# Substitutions in a minibinder against RecR

The target is recombination protein RecR, a bacterial protein involved in DNA repair. The binding site combines a loop bearing proline and leucine with a neighboring helical surface of nonpolar, polar and charged side chains.

Target sequence: MSTHLLEQLIDAFRILPGVGQKTAQRMAYHVLEREREGGQRLADVLSRAIEKIGHCTECRDFSETKICAICANYSRDRHQLCVVESPPDRLAIEQATGYRGLYFILQGRLSPLDGIGPHELGLDHLGQRLAAGEVTELIIATNATVEGETTAHYLALLARQHGIRPSRLAQGLPLGGELEYLDRGTLSHAFGTRTEVV

Starting binder sequence: NLAEEIDEMHEKAKEKGRSEDEFQRALYFFILLKQAGINPTYEEIDEVLEKLPEEEVKEFLKEFKKLSKEEKKEKWKELRQ

The binder is a helical protein of 81 residues, so every residue numbered above 100 here belongs to RecR. All structures and binding outcomes are computer predictions, not measurements. Each variant is made from the parent, the best design so far, and compared with it.

## Phe23Asp, Ile31Phe and Lys62Tyr

In the starting binder, Phe23 grazes the target's His153 and Tyr154, Ile31 rests against Val146, Glu149 and Thr150, and Lys62 meets Leu113. The variant ranks lower. Asp23 has no lasting contact, Phe31 loses Val146, and Tyr62 keeps Leu113. The salt bridge from binder Asp7 to Arg160 also disappears. Poorer nonpolar packing may contribute, but no substitution can be singled out.

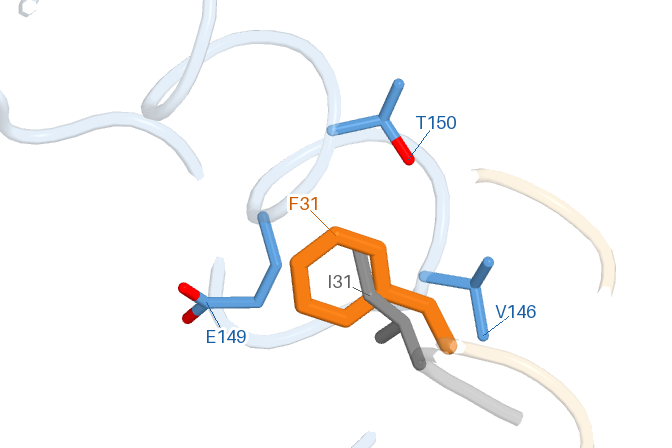
Ile31Phe beside target Val146, Glu149 and Thr150, with the old side chain gray, the new one orange and target residues blue. Each close-up shows one of several predicted models, with close polar atoms joined by dashes; a bond that most other predictions lack is treated as absent in the text.

## Lys65Asn

Lys65, on binder helix 4, forms a salt bridge with target Glu147. With asparagine, predicted binding is far weaker, and no reliable binding arrangement emerges. A short, neutral side chain probably cannot replace that charge pairing.

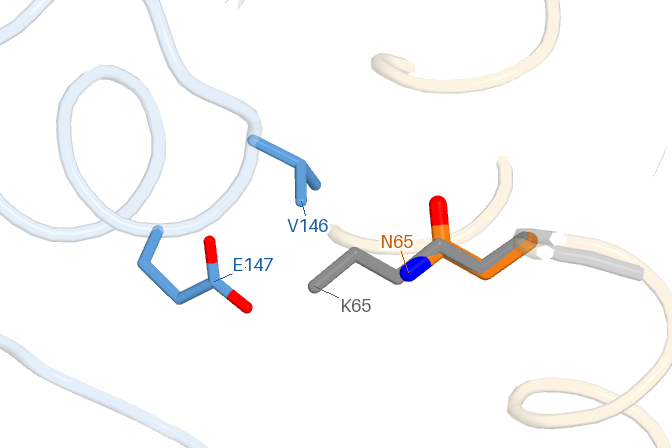
Lys65Asn overlaid on the parent's pose, near target Val146 and Glu147.

## Gln24Thr, Tyr28Arg and Ile31His

All three sit on binder helix 2. Gln24 touches Pro112 and Tyr154, while Ile31 lies against the target helix. Tyr28 contacts Pro112, Leu113, Val146 and Glu147, hydrogen bonding to the last. The variant comes out far behind in the prediction and cannot be placed with confidence. Charged or polar replacements may suit this largely nonpolar patch poorly.

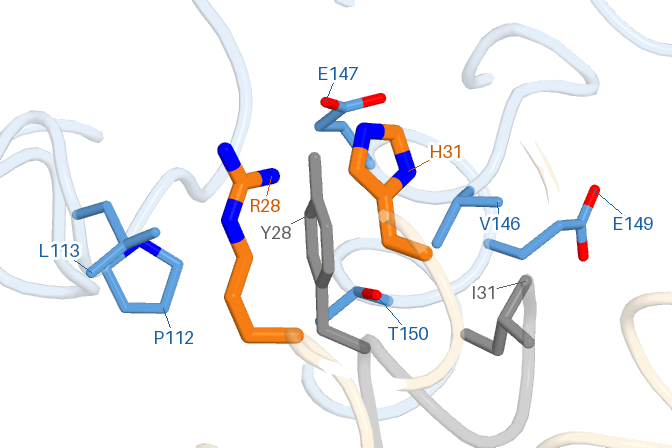
Tyr28Arg and Ile31His with target Pro112, Leu113, Val146, Glu147, Glu149 and Thr150.

## Gln24Glu, Tyr28Leu and Lys58Tyr

Gln24 and Tyr28 share the target's Pro112, and Lys58 leans on Leu113 from helix 4. Together, these substitutions are predicted to weaken binding greatly. The binder's position becomes uncertain, perhaps because its fit to the target loop is disturbed in several places.

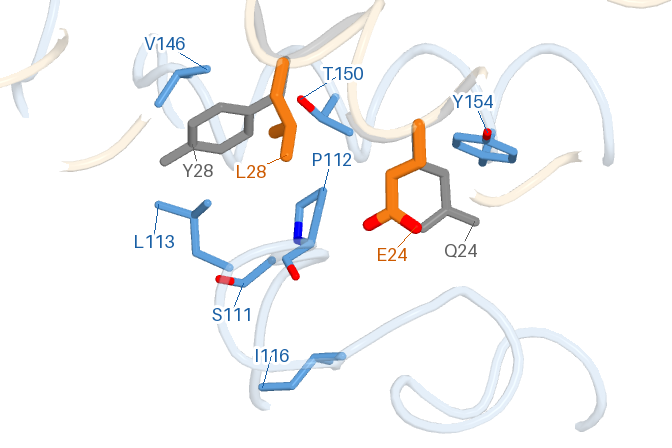
Tyr28Leu and Gln24Glu overlaid on the parent's pose, near target Pro112, Leu113, Val146 and Tyr154.

## Ile6Leu, Gln35Lys and Lys62Ala

Ile6, on helix 1, touches His153, and Lys62 touches Leu113. Gln35 hydrogen bonds to the backbone of target Ala144 and contacts Leu175. This variant ranks far lower, with no dependable model of the complex. Lost packing or a lost hydrogen bond could be responsible.

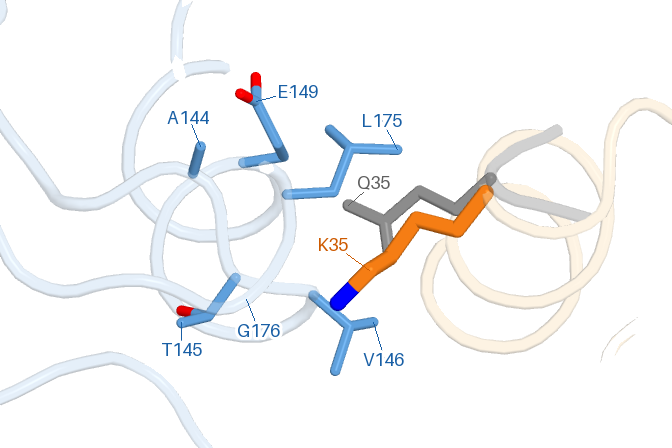
Gln35Lys overlaid on the parent's pose, near target Ala144, Val146 and Leu175.

## His10Met, Tyr28Arg and Ile31Val

Binder His10 hydrogen bonds to His153, while Tyr28 and Ile31 both lie against Val146. The combination is predicted to destabilize the complex severely, and its contacts cannot be assigned. Arginine at position 28 is again a suspect, though it is not tested alone.

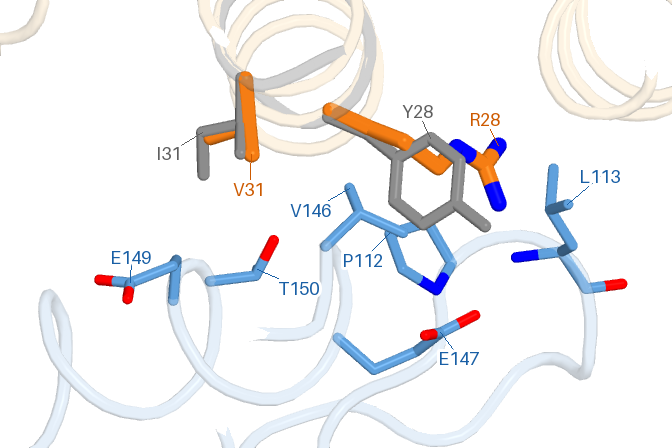
Tyr28Arg and Ile31Val overlaid on the parent's pose, near target Pro112, Leu113, Val146 and Thr150.

## Ile6His, Tyr28Leu and Lys58Met

In the parent, Ile6 meets His153, and both Tyr28 and Lys58 meet Leu113. Predicted binding is much weaker, with no trustworthy pose. Tyr28Leu recurs here, but its effect cannot be separated from those of its companions.

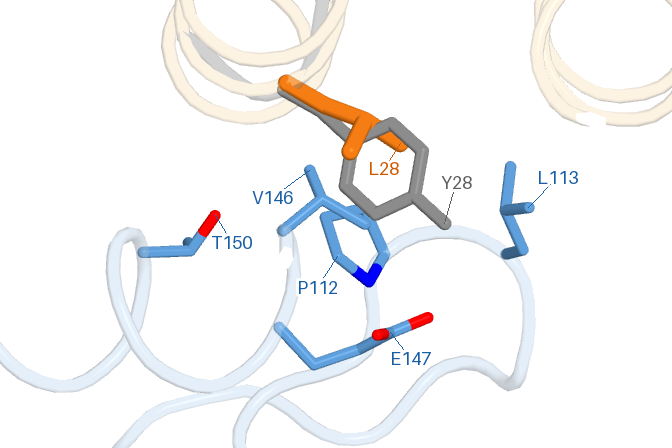
Tyr28Leu overlaid on the parent's pose, near target Pro112, Leu113, Val146 and Glu147.

## His10Arg

His10 supplies a hydrogen bond from helix 1 to target His153. The arginine variant ranks lower. Arg10 retains that bond, adds one to Tyr154 and lies along Leu157, while binder Glu20 also gains a hydrogen bond to Tyr154. These added contacts do not explain the decline.

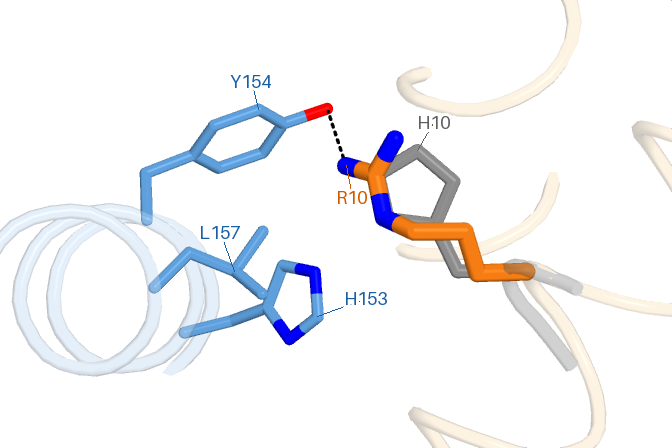
His10Arg with target His153, Tyr154 and Leu157.

## Tyr28Leu

Tyr28, which spans the target loop and the helix carrying Val146 and Glu147, now changes alone. The variant comes out far behind in the prediction. Leu28 reaches only Leu113, and the binder shifts, losing the Asp7 salt bridge and the packing of Gln24. Leucine seems unable to cover the surface that a broad, flat ring does.

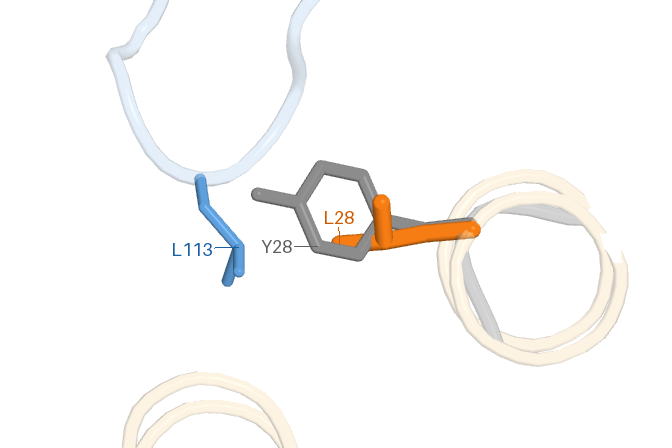
Tyr28Leu beside target Leu113, with the parent overlaid on the new pose.

## Tyr28Phe

This substitution keeps the ring of Tyr28 and removes the hydroxyl, the likely source of its hydrogen bond to Glu147. Predicted binding is far stronger, and the variant becomes the parent.

Phe28 retains Pro112, Leu113, Val146 and Glu147 and adds Thr150. On helix 1, Leu2 gains His153 and Ala3 gains Arg160 and Val198. Meanwhile, His10 loses its hydrogen bond, Gln24 loses Tyr154 and Ile31 loses Val146. The ring appears to be what matters, and burying the hydroxyl may cost more than its hydrogen bond repays.

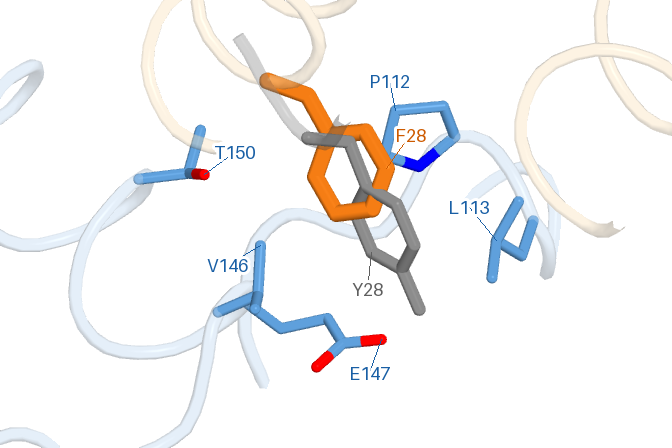
Tyr28Phe with target Pro112, Leu113, Val146, Glu147 and Thr150.

## Leu2Thr

Near the binder's N-terminus, Leu2 now rests on His153. The variant ranks about level with the parent and is not kept. Thr2 only brushes His153, and Asp7 loses its contact with Leu157, suggesting that this packing contributes little.

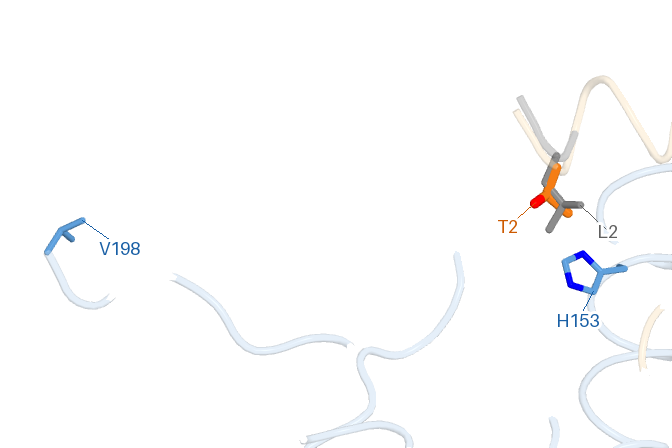
Leu2Thr with target His153 and Val198.

## Ile6Gln

One helical turn along, Ile6 also presses against His153. Glutamine here is predicted to weaken binding. Gln6 scarcely reaches the histidine, and the Leu2 and Ala3 contacts vanish, although His10 regains its hydrogen bond. A nonpolar side chain at position 6 may help seat the start of helix 1.

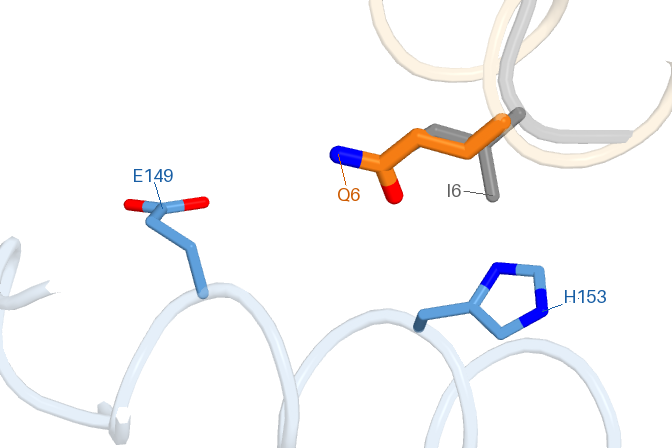
Ile6Gln near target Glu149 and His153, with the parent overlaid on the new pose.

## Arg25Ile

Arg25, on helix 2, touches Pro112 in the target loop. Predicted binding is essentially unchanged with isoleucine, so the parent stays. Ile25 makes the same contact, which suggests that the positive charge is dispensable.

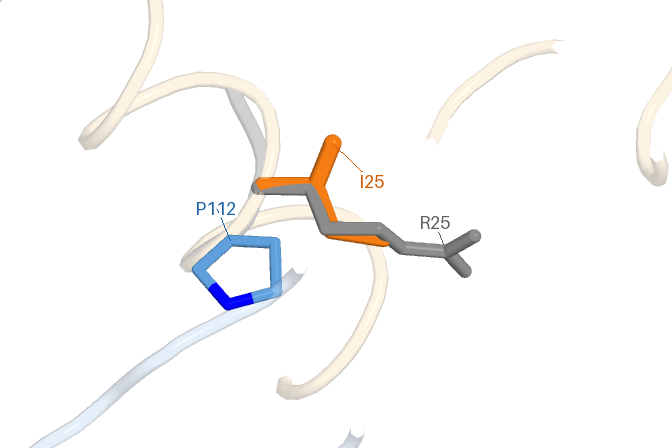
Arg25Ile beside target Pro112.

## Ile31Leu

In the current parent, Ile31 contacts His153. Its isomer leucine ranks far lower. Leu31 lies against Val146, Glu149 and Thr150 instead. His10 and Lys62 gain contacts, while Leu2 and Ala3 lose theirs. Since the two side chains are equal in size, shape is the likely cause: branching farther from the backbone may change how the binder sits.

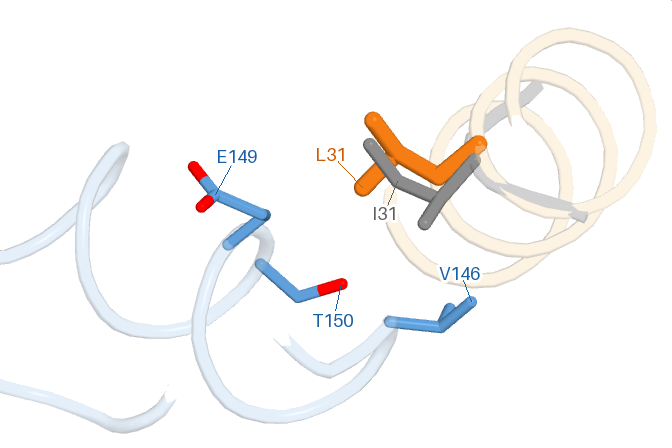
Ile31Leu near target Val146, Glu149 and Thr150, with the parent overlaid on the new pose.

## Phe28Ile

Phe28 links the target's Pro112 and Leu113 with Val146, Glu147 and Thr150. Isoleucine is predicted to destabilize the complex greatly, leaving its geometry unresolved. As with leucine earlier, hydrophobicity without an aromatic ring seems insufficient.

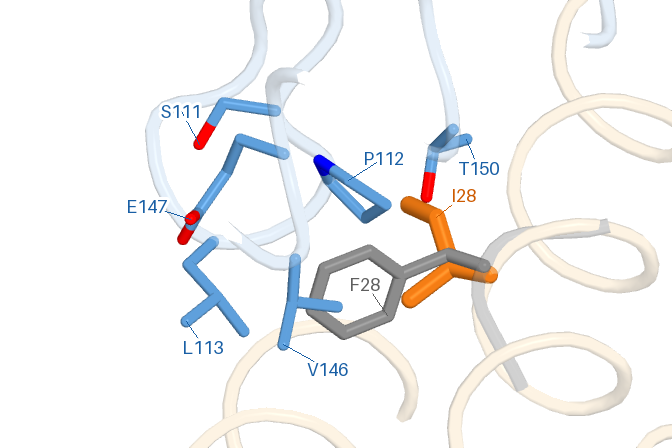
Phe28Ile overlaid on the parent's pose, near target Pro112, Leu113, Val146, Glu147 and Thr150.

## Leu2Glu, Asp7Asn and Gln35Glu

Leu2 touches His153, Asp7 contacts Leu157 and forms a salt bridge with Arg160, and Gln35 now only skims Val146 and Glu149. The variant comes out behind in the prediction. Glu2 and Asn7 keep their packing and Glu35 stays marginal, but the salt bridge is gone. That loss is a plausible cause, as is added negative charge near Glu149.

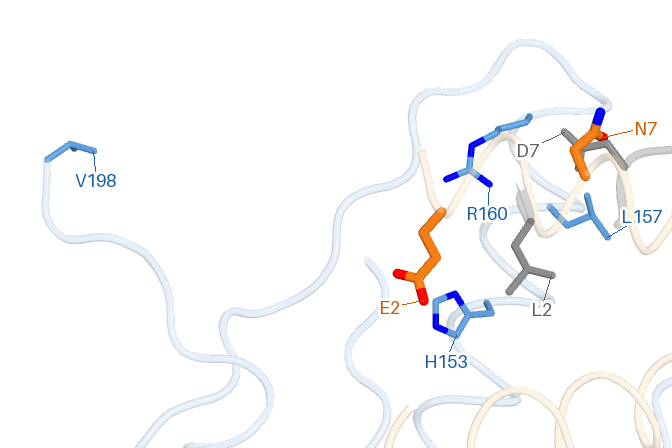
Asp7Asn and Leu2Glu with target His153, Leu157, Arg160 and Val198.

## Ile6Val, Phe23Tyr and Phe28Asp

Ile6 meets His153, Phe23 lies on Tyr154 and Leu157, and Phe28 sits between the target's loop and helix. Predicted binding is far weaker, and no convincing pose is found. Asp28 is the likeliest cause, since it removes the ring and brings a negative charge near Glu147, but it is not isolated here.

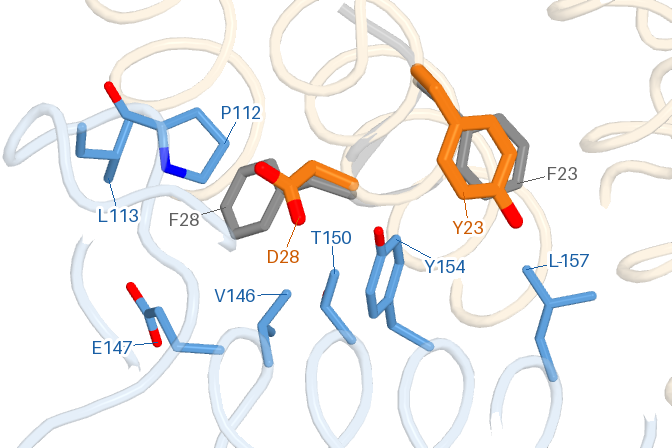
Phe28Asp and Phe23Tyr overlaid on the parent's pose, near target Pro112, Glu147, Tyr154 and Leu157.

## Ile6Val, Gln24Ile and Ile31Val

Ile6 and Ile31 both contact His153, while Gln24 lies against the loop residues Leu110, Pro112 and Pro118. The variant ranks higher, and all three substitutions are kept.

Val6 holds on to His153, Ile24 adds Tyr154 to its loop contacts, and Val31 settles on Val146 and Thr150. Binder Lys62 regains Leu113, while Leu61 loses Pro112. Isoleucine may suit the nonpolar surroundings of position 24, and both valines preserve branching next to the backbone. The gain can be credited only to the set.

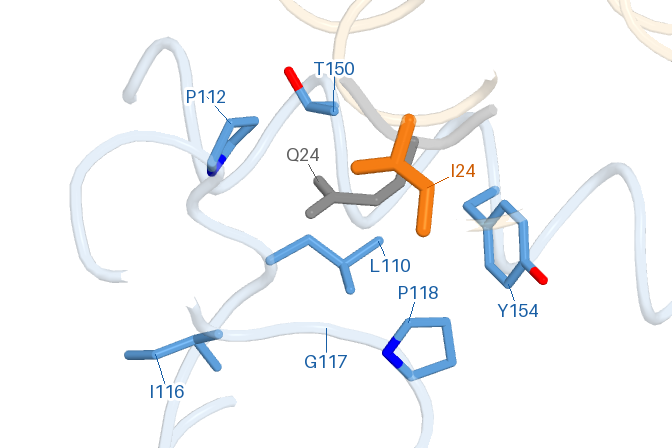
Gln24Ile with target Leu110, Pro112, Pro118 and Tyr154.

## The final design

The best design carries Ile6Val, Gln24Ile, Tyr28Phe and Ile31Val. It ranks far higher than the start, and its interface is predicted with confidence.

Final sequence: NLAEEVDEMHEKAKEKGRSEDEFIRALFFFVLLKQAGINPTYEEIDEVLEKLPEEEVKEFLKEFKKLSKEEKKEKWKELRQ

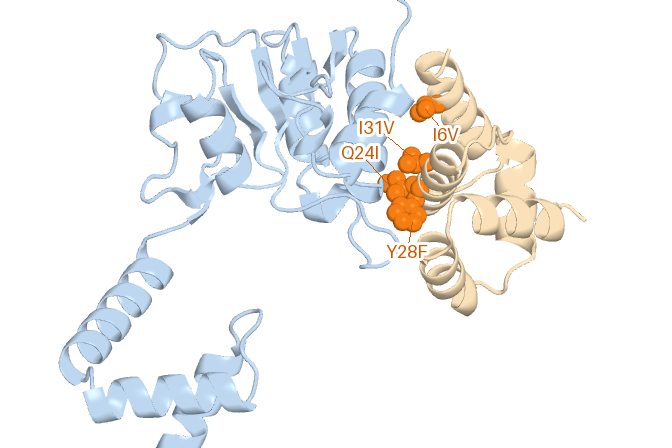
The final complex, with RecR pale blue, the binder pale orange and side chains that differ from the start as orange spheres.

## What RecR wants from a binder

The predictions favor a nonpolar face on binder helix 2, centered on an aromatic ring at position 28 that spans the target's Pro112, Leu113 and Val146. Phenylalanine is strongly preferred to tyrosine. Around it, the best design places Phe23, Ile24 and Leu27 against Tyr154, Val31 against Val146 and Thr150, and Val6 against His153. Isoleucine or valine appears to suit positions 6 and 31.

Beside this core, the predictions favor keeping binder Lys65 paired with target Glu147 and, less certainly, Asp7 with Arg160. Positions 2 and 25 each tolerate the single substitution tried. The changes to avoid are removing the ring at 28 or introducing asparagine at 65, leucine at 31, glutamine at 6 or arginine at 10. Extra hydrogen bonds alone do not ensure stronger predicted binding.